# A helical minibinder against ATP synthase subunit epsilon

The starting design is an 82-residue minibinder that lays two helices and their connecting loop against the epsilon subunit of F1 ATP synthase from Buchnera aphidicola. All structures and binding outcomes here are computed predictions, and none comes from an experiment.

Target sequence: MKKKIQNIKLNVVSPESTFFSQYVKKIIVSGIEGNLGIYPGHRQLLTFIKPGILYIFMLEKKIEYIYIYSGILEVQPSFINILADNAIISNKINLNTTLKKKYRLENELKKNIISMEEKLKIKKSLSRQLCKIKILEMLKSKIYTKKIF

Starting binder sequence: GPRPGETPEERRERLRKLRDAVLEQMAKRGARHEAYVKRRKERIAAGIEDDDEDALSAEELEQYKALVAQVLASIEKYALSL

Here is the predicted structure of the unmutated complex.
């Protein structure tokens, strides 16, 4: 309609979760060959995402952060689709809750009477909690580095 | 984008391989999603509460299906443009 400023629809999903689905100003995402800045009207692009932080520049002068372990990036001029294998919204990680769940899952693994199938499910859930903790550590390190450099 | 020393034929082959790899990963995610939906229905029917803070809502489940269909259509159009 208008040829001026435009927004682009960003969807960030996995088979088990929807992490984000809104119009945004732009994003910065970790592609295989480095960080990619994606703006409205960006040319068609299909690639894989390597581990890193997705920076989402919101319409209301706010930045959201989503950690993506791996996934598929599909870019069109009017939309961006990220099909993540696993992703965690950094702003919503509660350290206390995460630690409590980690300790509970570790204790469940110590029980002698669990099936191999249940053991694998517990290990997956535990890995997710450990990743949340690592993300918080990464964000603290990145903030510290930014202040020094 | 073009790579140094890459012929047009080499570029088409690289992009075709990329498309095929993406389609394979899309199929795996689809199977994973269907397994998740089935498991969740079984848990709800059994009255088991889900304390996973990342669990999908009913609306999010339908949105995922629509999104996958959109991506698949885009990938097929991408292949025709090569």
């Amino acid at each position: 309609m208008k040829k001026k400023i435009q927004n682009i629809k960003l969807n960030v999903v996995s088979p088990e979760s929807t992490f984000f689905s809104q119009y945004v100003k732009k994003i910065i995402v970790s592609g295989i060959e480095g960080n990619l800045g994606i703006y409205p009207g960006h040319r068609q692009l299909l690639t894989f995402i390597k581990p890193g932080i997705l920076y989402i520049f919101m319409l209301e002068k706010k930045i959201e952060y989503i950690y993506i372990y791996s996934g598929i990036l599909e870019v069109q001029p009017s939309f961006i689709n990220i099909l993540a294998d696993n992703a965690i919204i950094s702003n919503k990680i509660n350290l206390n809750t995460t630690l409590k769940k980690k300790y509970r899952l570790e204790n469940e693994l110590k029980k002698n009477i669990i099936s191999m199938e249940e053991k694998l499910k517990i290990k997956k859930s535990l890995s997710r909690q450990l990743c949340k903790i690592k993300i918080l550590e990464m964000l603290k390190s990145k903030i510290y580095t930014k202040k020094i450099f | 984008g073009p790579r140094p020393g890459e012929t047009p034929e080499e570029r088409r082959e690289r992009l075709r391989k990329l498309r095929d790899a993406v389609l394979e990963q899309m199929a795996k995610r689809g199977a994973r999603h269907e397994a998740y939906v089935k498991r969740r229905k079984e848990r709800i029917a059994a009255g088991i509460e889900d304390d996973d803070e990342d669990a999908l809502s009913a609306e999010e489940l339908e949105q995922y299906k629509a999104l996958v269909a959109q991506v698949l259509a885009s990938i097929e159009k991408y292949a025709l443009s090569l």

On the binder's first helix, L18, A21, V22 and M26 cover a hydrophobic patch formed by target strand residues L46, F48, I72 and L83. Further along, binder R29, R32, H33 and Y36 gather around the target's P15–E16 loop. The acidic connecting loop pairs with target R104, R128 and K132, and the second helix runs back across the strands, from target T18 past V13 to L46.

## 1. R32F

R32F ranks below the starting design. The first-helix arginine forms salt bridges with target E16 and D85, hydrogen-bonds to the D85 backbone and rests on P15. Phenylalanine only lies against E16, and the binder shifts, losing some contact with target F48. A neutral ring seems a poor replacement between these acidic residues.

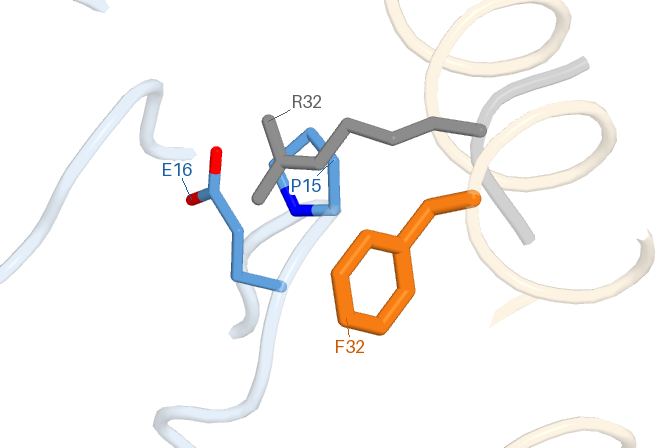
R32F near target P15 and E16, with the old binder laid onto the new pose, the old side chain gray, the new one orange and target residues blue. Here and below, any dashes link polar atoms that lie close in one sampled model; the text goes by what most predictions agree on, which may be fewer bonds.

## 2. R3W/Q63I/S74L

The variant R3W/Q63I/S74L ranks far worse than the start. It removes binder R3's salt bridge to target E33 and binder S74's hydrogen bond to target E74, while Q63 has little contact to lose. No reliable pose emerges, so the lost polar contacts are only a possible cause.

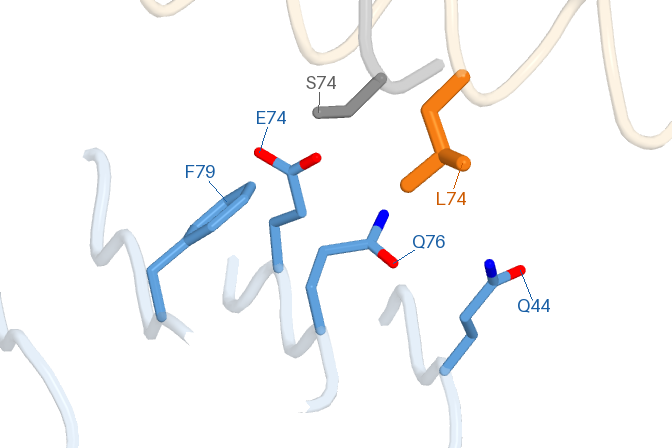
S74L beside target Q44, E74, Q76 and F79.

## 3. R39E/L56I/E60L

With R39E/L56I/E60L, the modelled interface deteriorates sharply. In the binder's loop, L56 lies across target E16, S17 and T18, whereas isoleucine finds no stable partner. Binder position 60 trades target T18 for F19, and position 39 stays clear of the target. The binder moves and loses part of its hold on target F48, though no single substitution can be blamed.

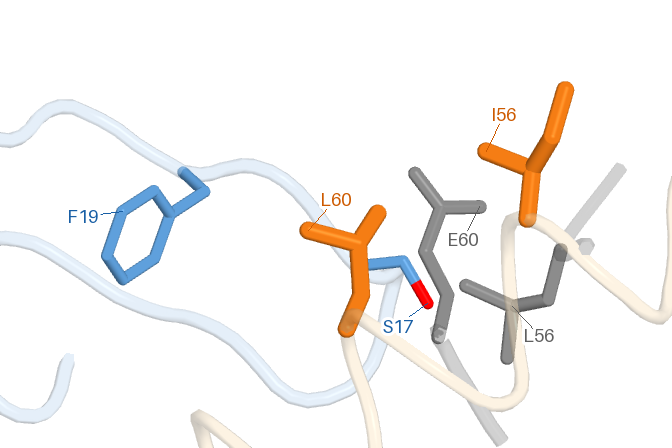
L56I and E60L near target S17 and F19, with the old binder superposed on the new pose.

## 4. E60R/I75T/S81P

E60R/I75T/S81P scores far below the start. All three sit in the second helix: R60 gives up the packing against target T18, T75 still meets target L46, and P81 has no lasting contact. Contacts from the first helix to target P15, I72 and D85 also disappear. Threonine and proline both suit helices poorly, which may spread the disturbance.

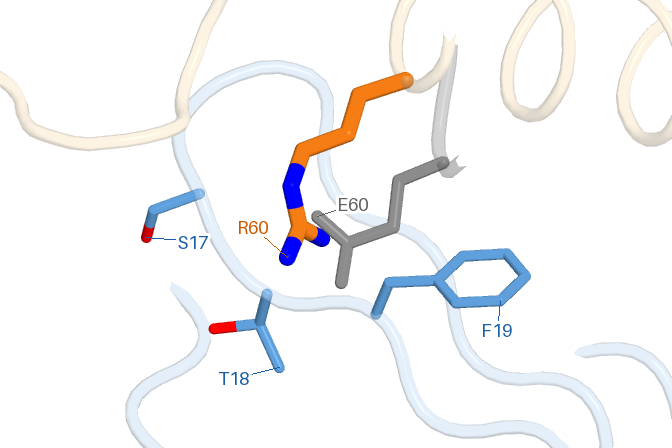
E60R alongside target S17, T18 and F19.

## 5. V22I/Y36L/D52Y

V22I/Y36L/D52Y ranks far lower, and its placement on the target is uncertain. Originally, binder V22 nestles among target L46, F48 and I72, Y36 leans on target E16, and D52 grazes target K101 and R128. Crowding at the hydrophobic patch, or loss of the ring or the charge, could each contribute.

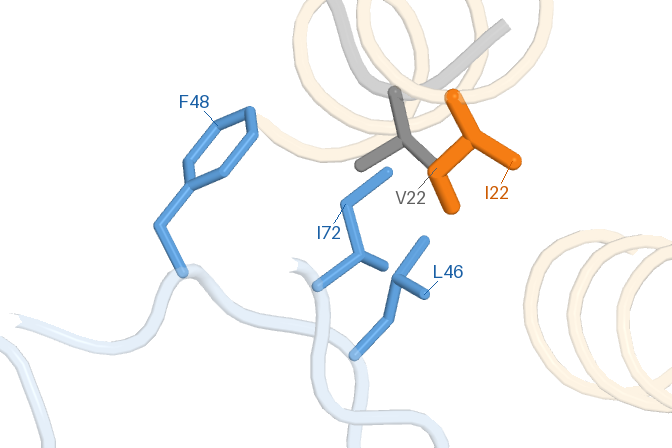
V22I among target L46, F48 and I72, with the variant laid onto the earlier pose.

## 6. R3K/L18Y/Q63N

With R3K/L18Y/Q63N, the modelled interface improves, and this becomes the best design so far. On the first helix, Y18 keeps leucine's contact with target F48 and adds hydrogen bonds to the backbone of target L46 and T47. Binder K3 loses the salt bridge to target E33, and N63 has no regular partner. Tyrosine, offering a hydroxyl as well as a ring, is the likeliest contributor, although it is not tested alone.

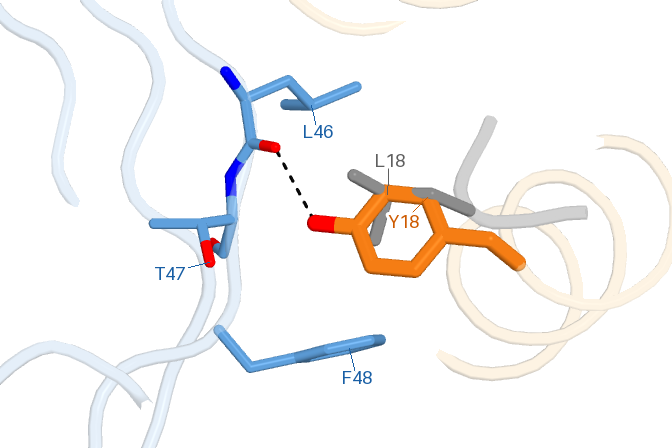
L18Y against target L46, T47 and F48.

## 7. D54Q

D54Q ranks higher than variant 6 and is carried forward with that variant's substitutions. In variant 6 the loop aspartate only brushes target S17 and K92, and glutamine makes similarly faint contact with S17 and T18. These contacts do not explain the gain.

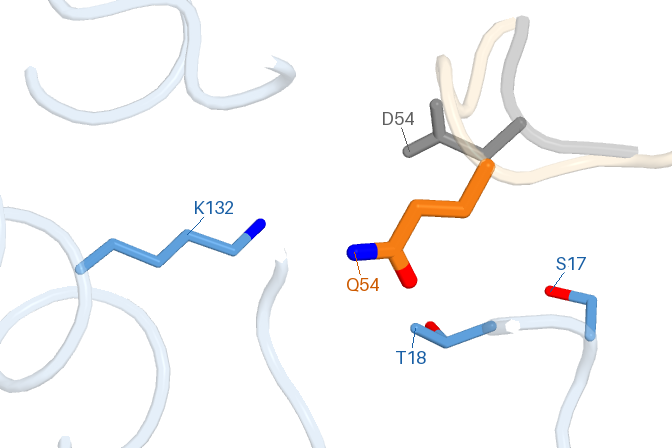
D54Q near target S17, T18 and K132, with the old binder overlaid on the new pose.

## 8. R29I

R29I scores far below variant 7, the best design so far. The first-helix arginine stretches over target P15, G71 and L83 and hydrogen-bonds to S70. Isoleucine retains only P15, and the binder slips, with V22 leaving target L46 and Q25 leaving target F48. The short, branched side chain probably cannot span this site.

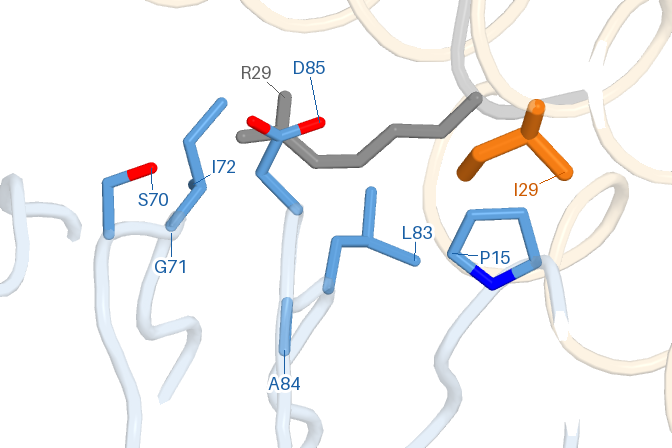
R29I amid target P15, S70, G71 and L83.

## 9. R32Q/I75V/L82V

The combination R32Q/I75V/L82V ranks much worse. Binder Q32 loses arginine's contact with target P15 and its salt bridge to D85. On the second helix, the smaller V75 stays with target E74 but lets go of I72 and L83, while terminal V82 is free of the target. The shifted pose brings new salt bridges from the binder's loop, which evidently do not compensate.

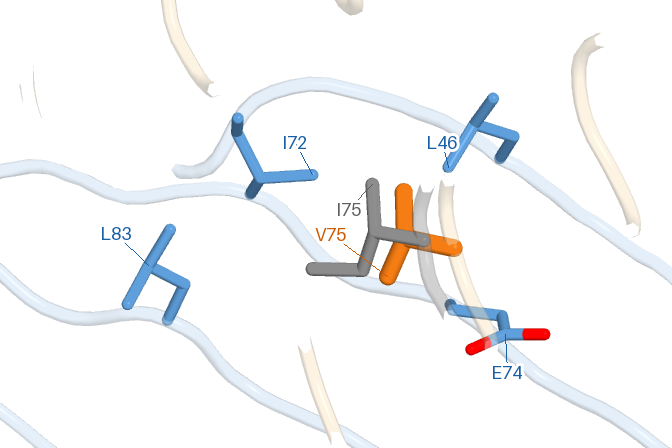
I75V with target L46, I72, E74 and L83.

## 10. E53D

On its own, E53D ranks far below the best design so far. The loop side chain keeps its charge and shortens by a methylene, exchanging a glancing contact with target K132 for one with K92. So small a change in contacts leaves the large drop unexplained.

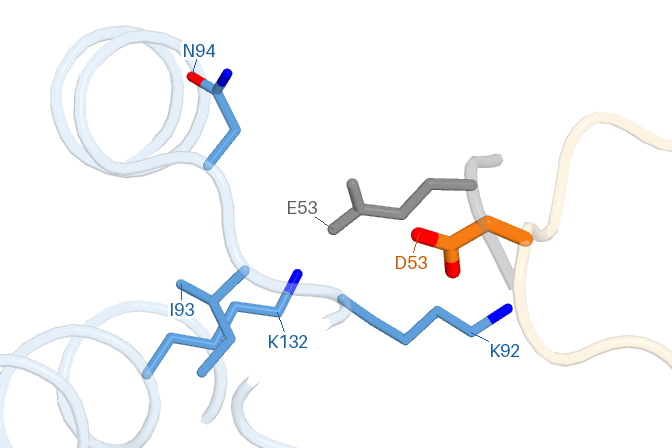
E53D near target K92, I93, N94 and K132.

## 11. V22W/Q25W/Q54S

The modelled interface deteriorates greatly with V22W/Q25W/Q54S. Of valine's target partners L46, F48 and I72, binder W22 keeps only I72. Binder position 25 moves from target F48 to D85, and S54 remains peripheral. The pose changes, breaking the hydrogen bonds from binder Y18 to target L46 and from binder R29 to target S70. Two indoles may be too bulky for this face of the helix.

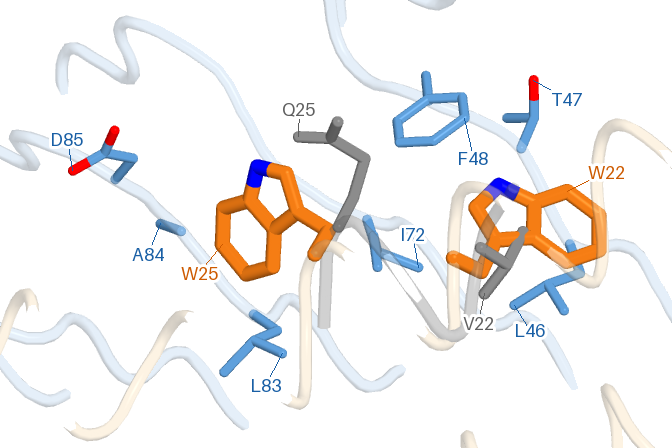
V22W and Q25W near target L46, F48, I72 and D85.

## 12. A21G

A21G ranks about level with the best design so far and is not kept. Removing this first-helix methyl group leaves only a trace of its contact with target F48, while binder R29 gains packing against target I72 and binder I75 a backbone hydrogen bond to target E74. The methyl appears dispensable.

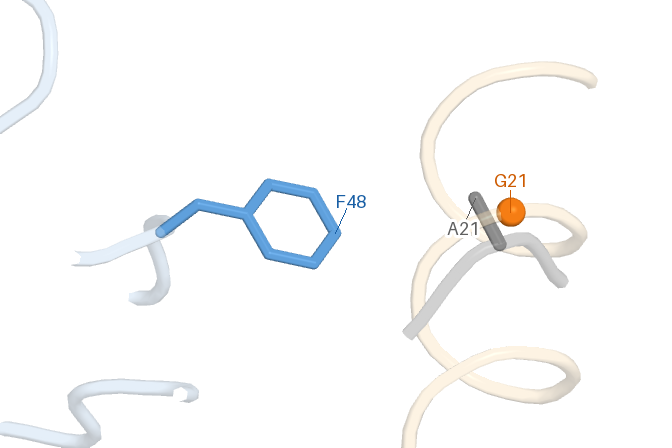
A21G next to target F48.

## 13. Y36R/R39S/A79M

Y36R/R39S/A79M ranks much lower. Binder R36 still lies against target E16 but lacks tyrosine's contact with S17, and neither S39 nor M79 engages the target consistently. The binder shifts, drawing V22 away from target L46 and F48. That retreat from the hydrophobic patch may matter more than the local changes.

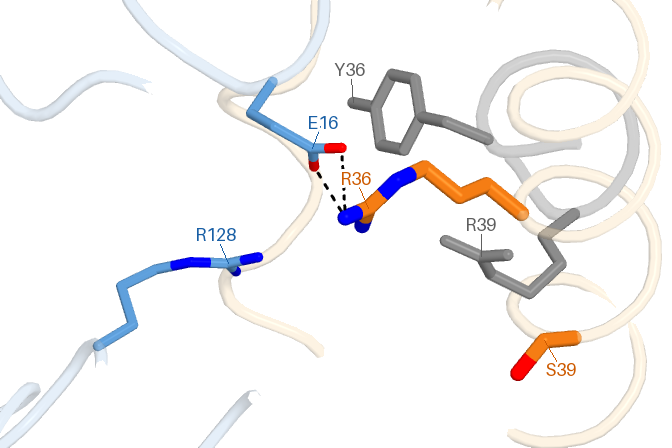
Y36R and R39S with target E16 and R128, the old binder superposed on the new pose.

## 14. R32E

The charge reversal R32E scores below the best design so far. Glutamate preserves the packing against target P15, but puts a negative charge beside target D85, where arginine makes a salt bridge. Repulsion in place of attraction is the likely cause.

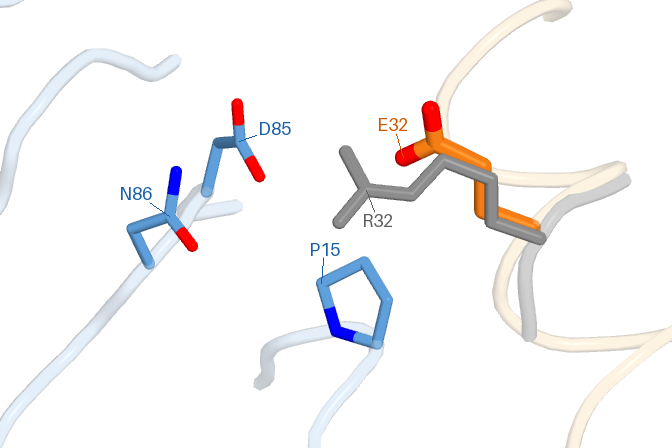
R32E beside target P15, D85 and N86.

## 15. Y18A/Q25F/L82W

Y18A/Q25F/L82W ranks far worse. Binder A18 touches target L46 but loses F48 and tyrosine's hydrogen bonds to the strand backbone. In the altered pose, binder F25 lies on target L83, A84 and D85 instead of F48, and W82 finds no lasting partner. Binder V22 also leaves target F48, so uncovering that ring plausibly contributes.

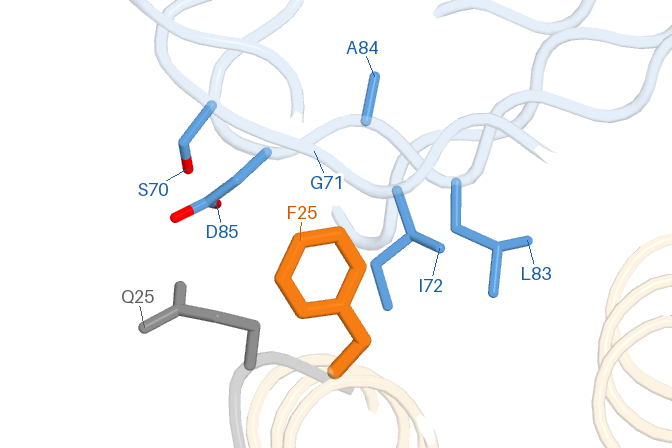
Q25F near target L83, A84 and D85, with the old binder laid onto the new pose.

## 16. G1N/Y18V/R32F

G1N/Y18V/R32F scores far below the best design so far and yields no dependable pose. Binder G1 has no stable contact to lose. Valine lacks the hydroxyl with which Y18 reaches the backbone of target L46 and T47, and F32 cannot form a salt bridge with target D85. Either loss could matter, and R32F alone already ranks lower in variant 1.

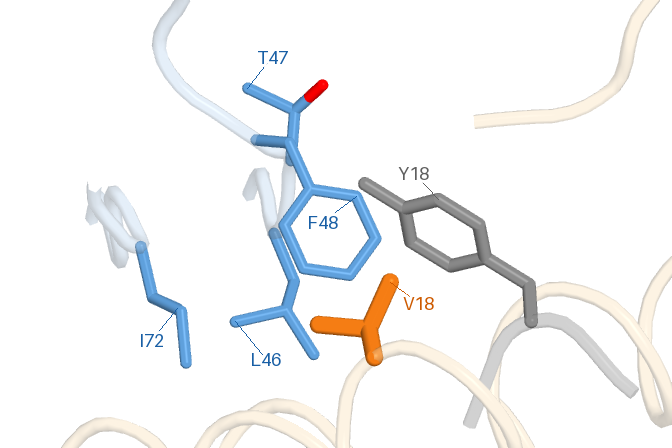
Y18V by target L46, T47, F48 and I72, with the variant overlaid on the earlier pose.

## 17. D52S/Q54L/L67F

The variant D52S/Q54L/L67F ranks lower. On the second helix, F67 keeps leucine's target partners N11, V13 and F19 and adds S21. In the loop, L54 settles against target K92, while S52 loses a marginal contact with target K101. The added packing does not account for the decline, though removing an acid near basic target residues might.

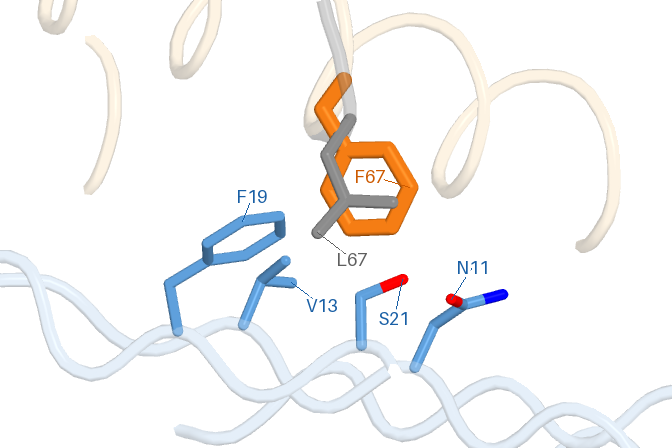
L67F over target N11, V13, F19 and S21.

## 18. R29W/E53D/Y64A

R29W/E53D/Y64A ranks better than variant 7 and becomes the best design so far. Binder W29 covers target V13, S14, P15 and L83 and hydrogen-bonds to the A84 backbone. Binder A64 keeps only target F19, giving up tyrosine's contacts with V13, S14 and S17, so it may be making room for the indole.

In the loop, D53 now lies against target K92 and I93, hydrogen-bonds to the N94 backbone and forms a salt bridge with K132. Binder D52 also pairs with target K132, and binder Q25 gains target I72 and D85. Since E53D alone ranks far worse, its effect appears to depend on its companions, and the credit belongs to the set.

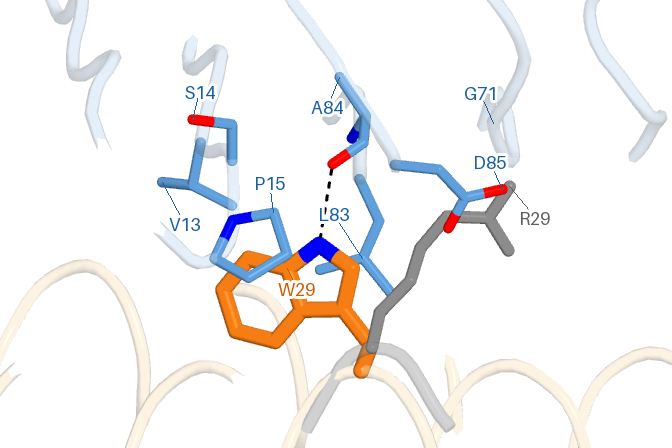
R29W among target V13, S14, P15, L83 and A84.

## 19. R32V/L67E/Y78F

R32V/L67E/Y78F leaves the ranking essentially unchanged and is not adopted. Binder V32 touches target P15 and E16 without arginine's salt bridge or hydrogen bond, and E67 moves from target N11 and V13 to F19. Binder F78 keeps tyrosine's packing on target Q44, L45, L46 and E74, losing only the hydrogen bond to the L45 backbone. With W29 present these polar contacts may matter less, or the substitutions may offset one another.

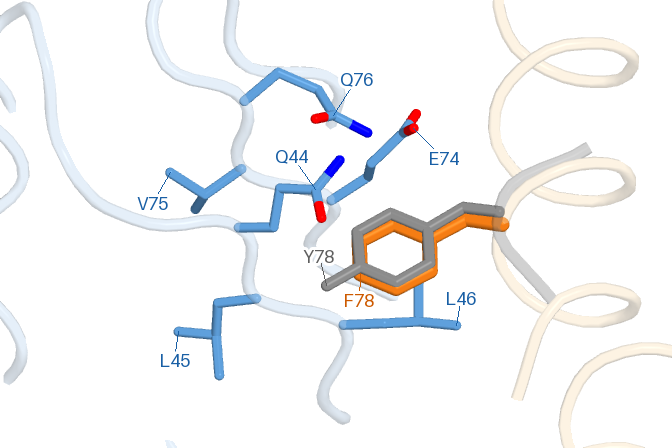
Y78F against target Q44, L45, L46 and E74.

## What this target wants from a binder

The best design overall is variant 18, which carries R3K/L18Y/R29W/E53D/D54Q/Q63N/Y64A. It ranks far above the start, and its interface is predicted with confidence.

Final binder sequence: GPKPGETPEERRERLRKYRDAVLEQMAKWGARHEAYVKRRKERIAAGIEDDDDQALSAEELENAKALVAQVLASIEKYALSL

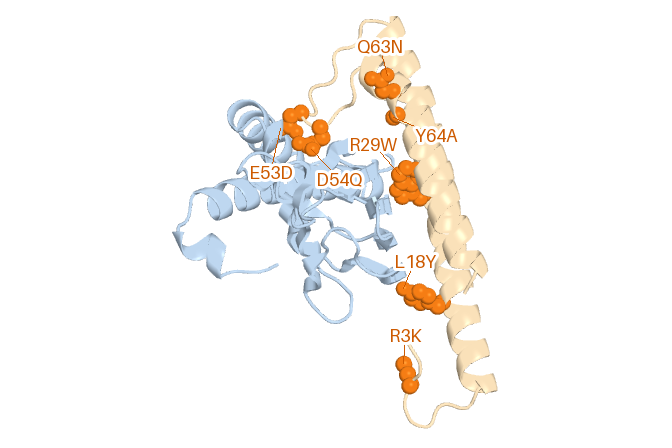
The final complex, with the target pale blue, the binder pale orange and side chains that differ from the start as orange spheres.

The predictions favor a first helix that covers target L46, F48 and I72, with a compact valine at binder position 22, glutamine at 25, and a tyrosine at 18 that also reaches the strand backbone. Position 29 appears to need a large side chain that spans target P15 to L83 and donates a hydrogen bond: arginine, or tryptophan accompanied by A64 and D53. Near target E16 and D85, arginine at binder position 32 is preferred to phenylalanine or glutamate, although valine is tolerated in one combination containing W29.

The favored connecting loop presents acids at binder positions 51 to 53 to the target's lysines and arginines, followed by a neutral glutamine at 54. The second helix supplies aliphatic side chains at 68, 71, 72 and 75 and an aromatic ring at 78, whose hydroxyl seems optional.

The predictions disfavor a short, branched residue at binder position 29 and a negative charge at 32. Less certainly, because these changes come in combinations, they also disfavor shrinking 18 or 75 and enlarging 22 or 25. Variants that pull the first helix away from target F48 consistently rank lower, even when they gain contacts elsewhere.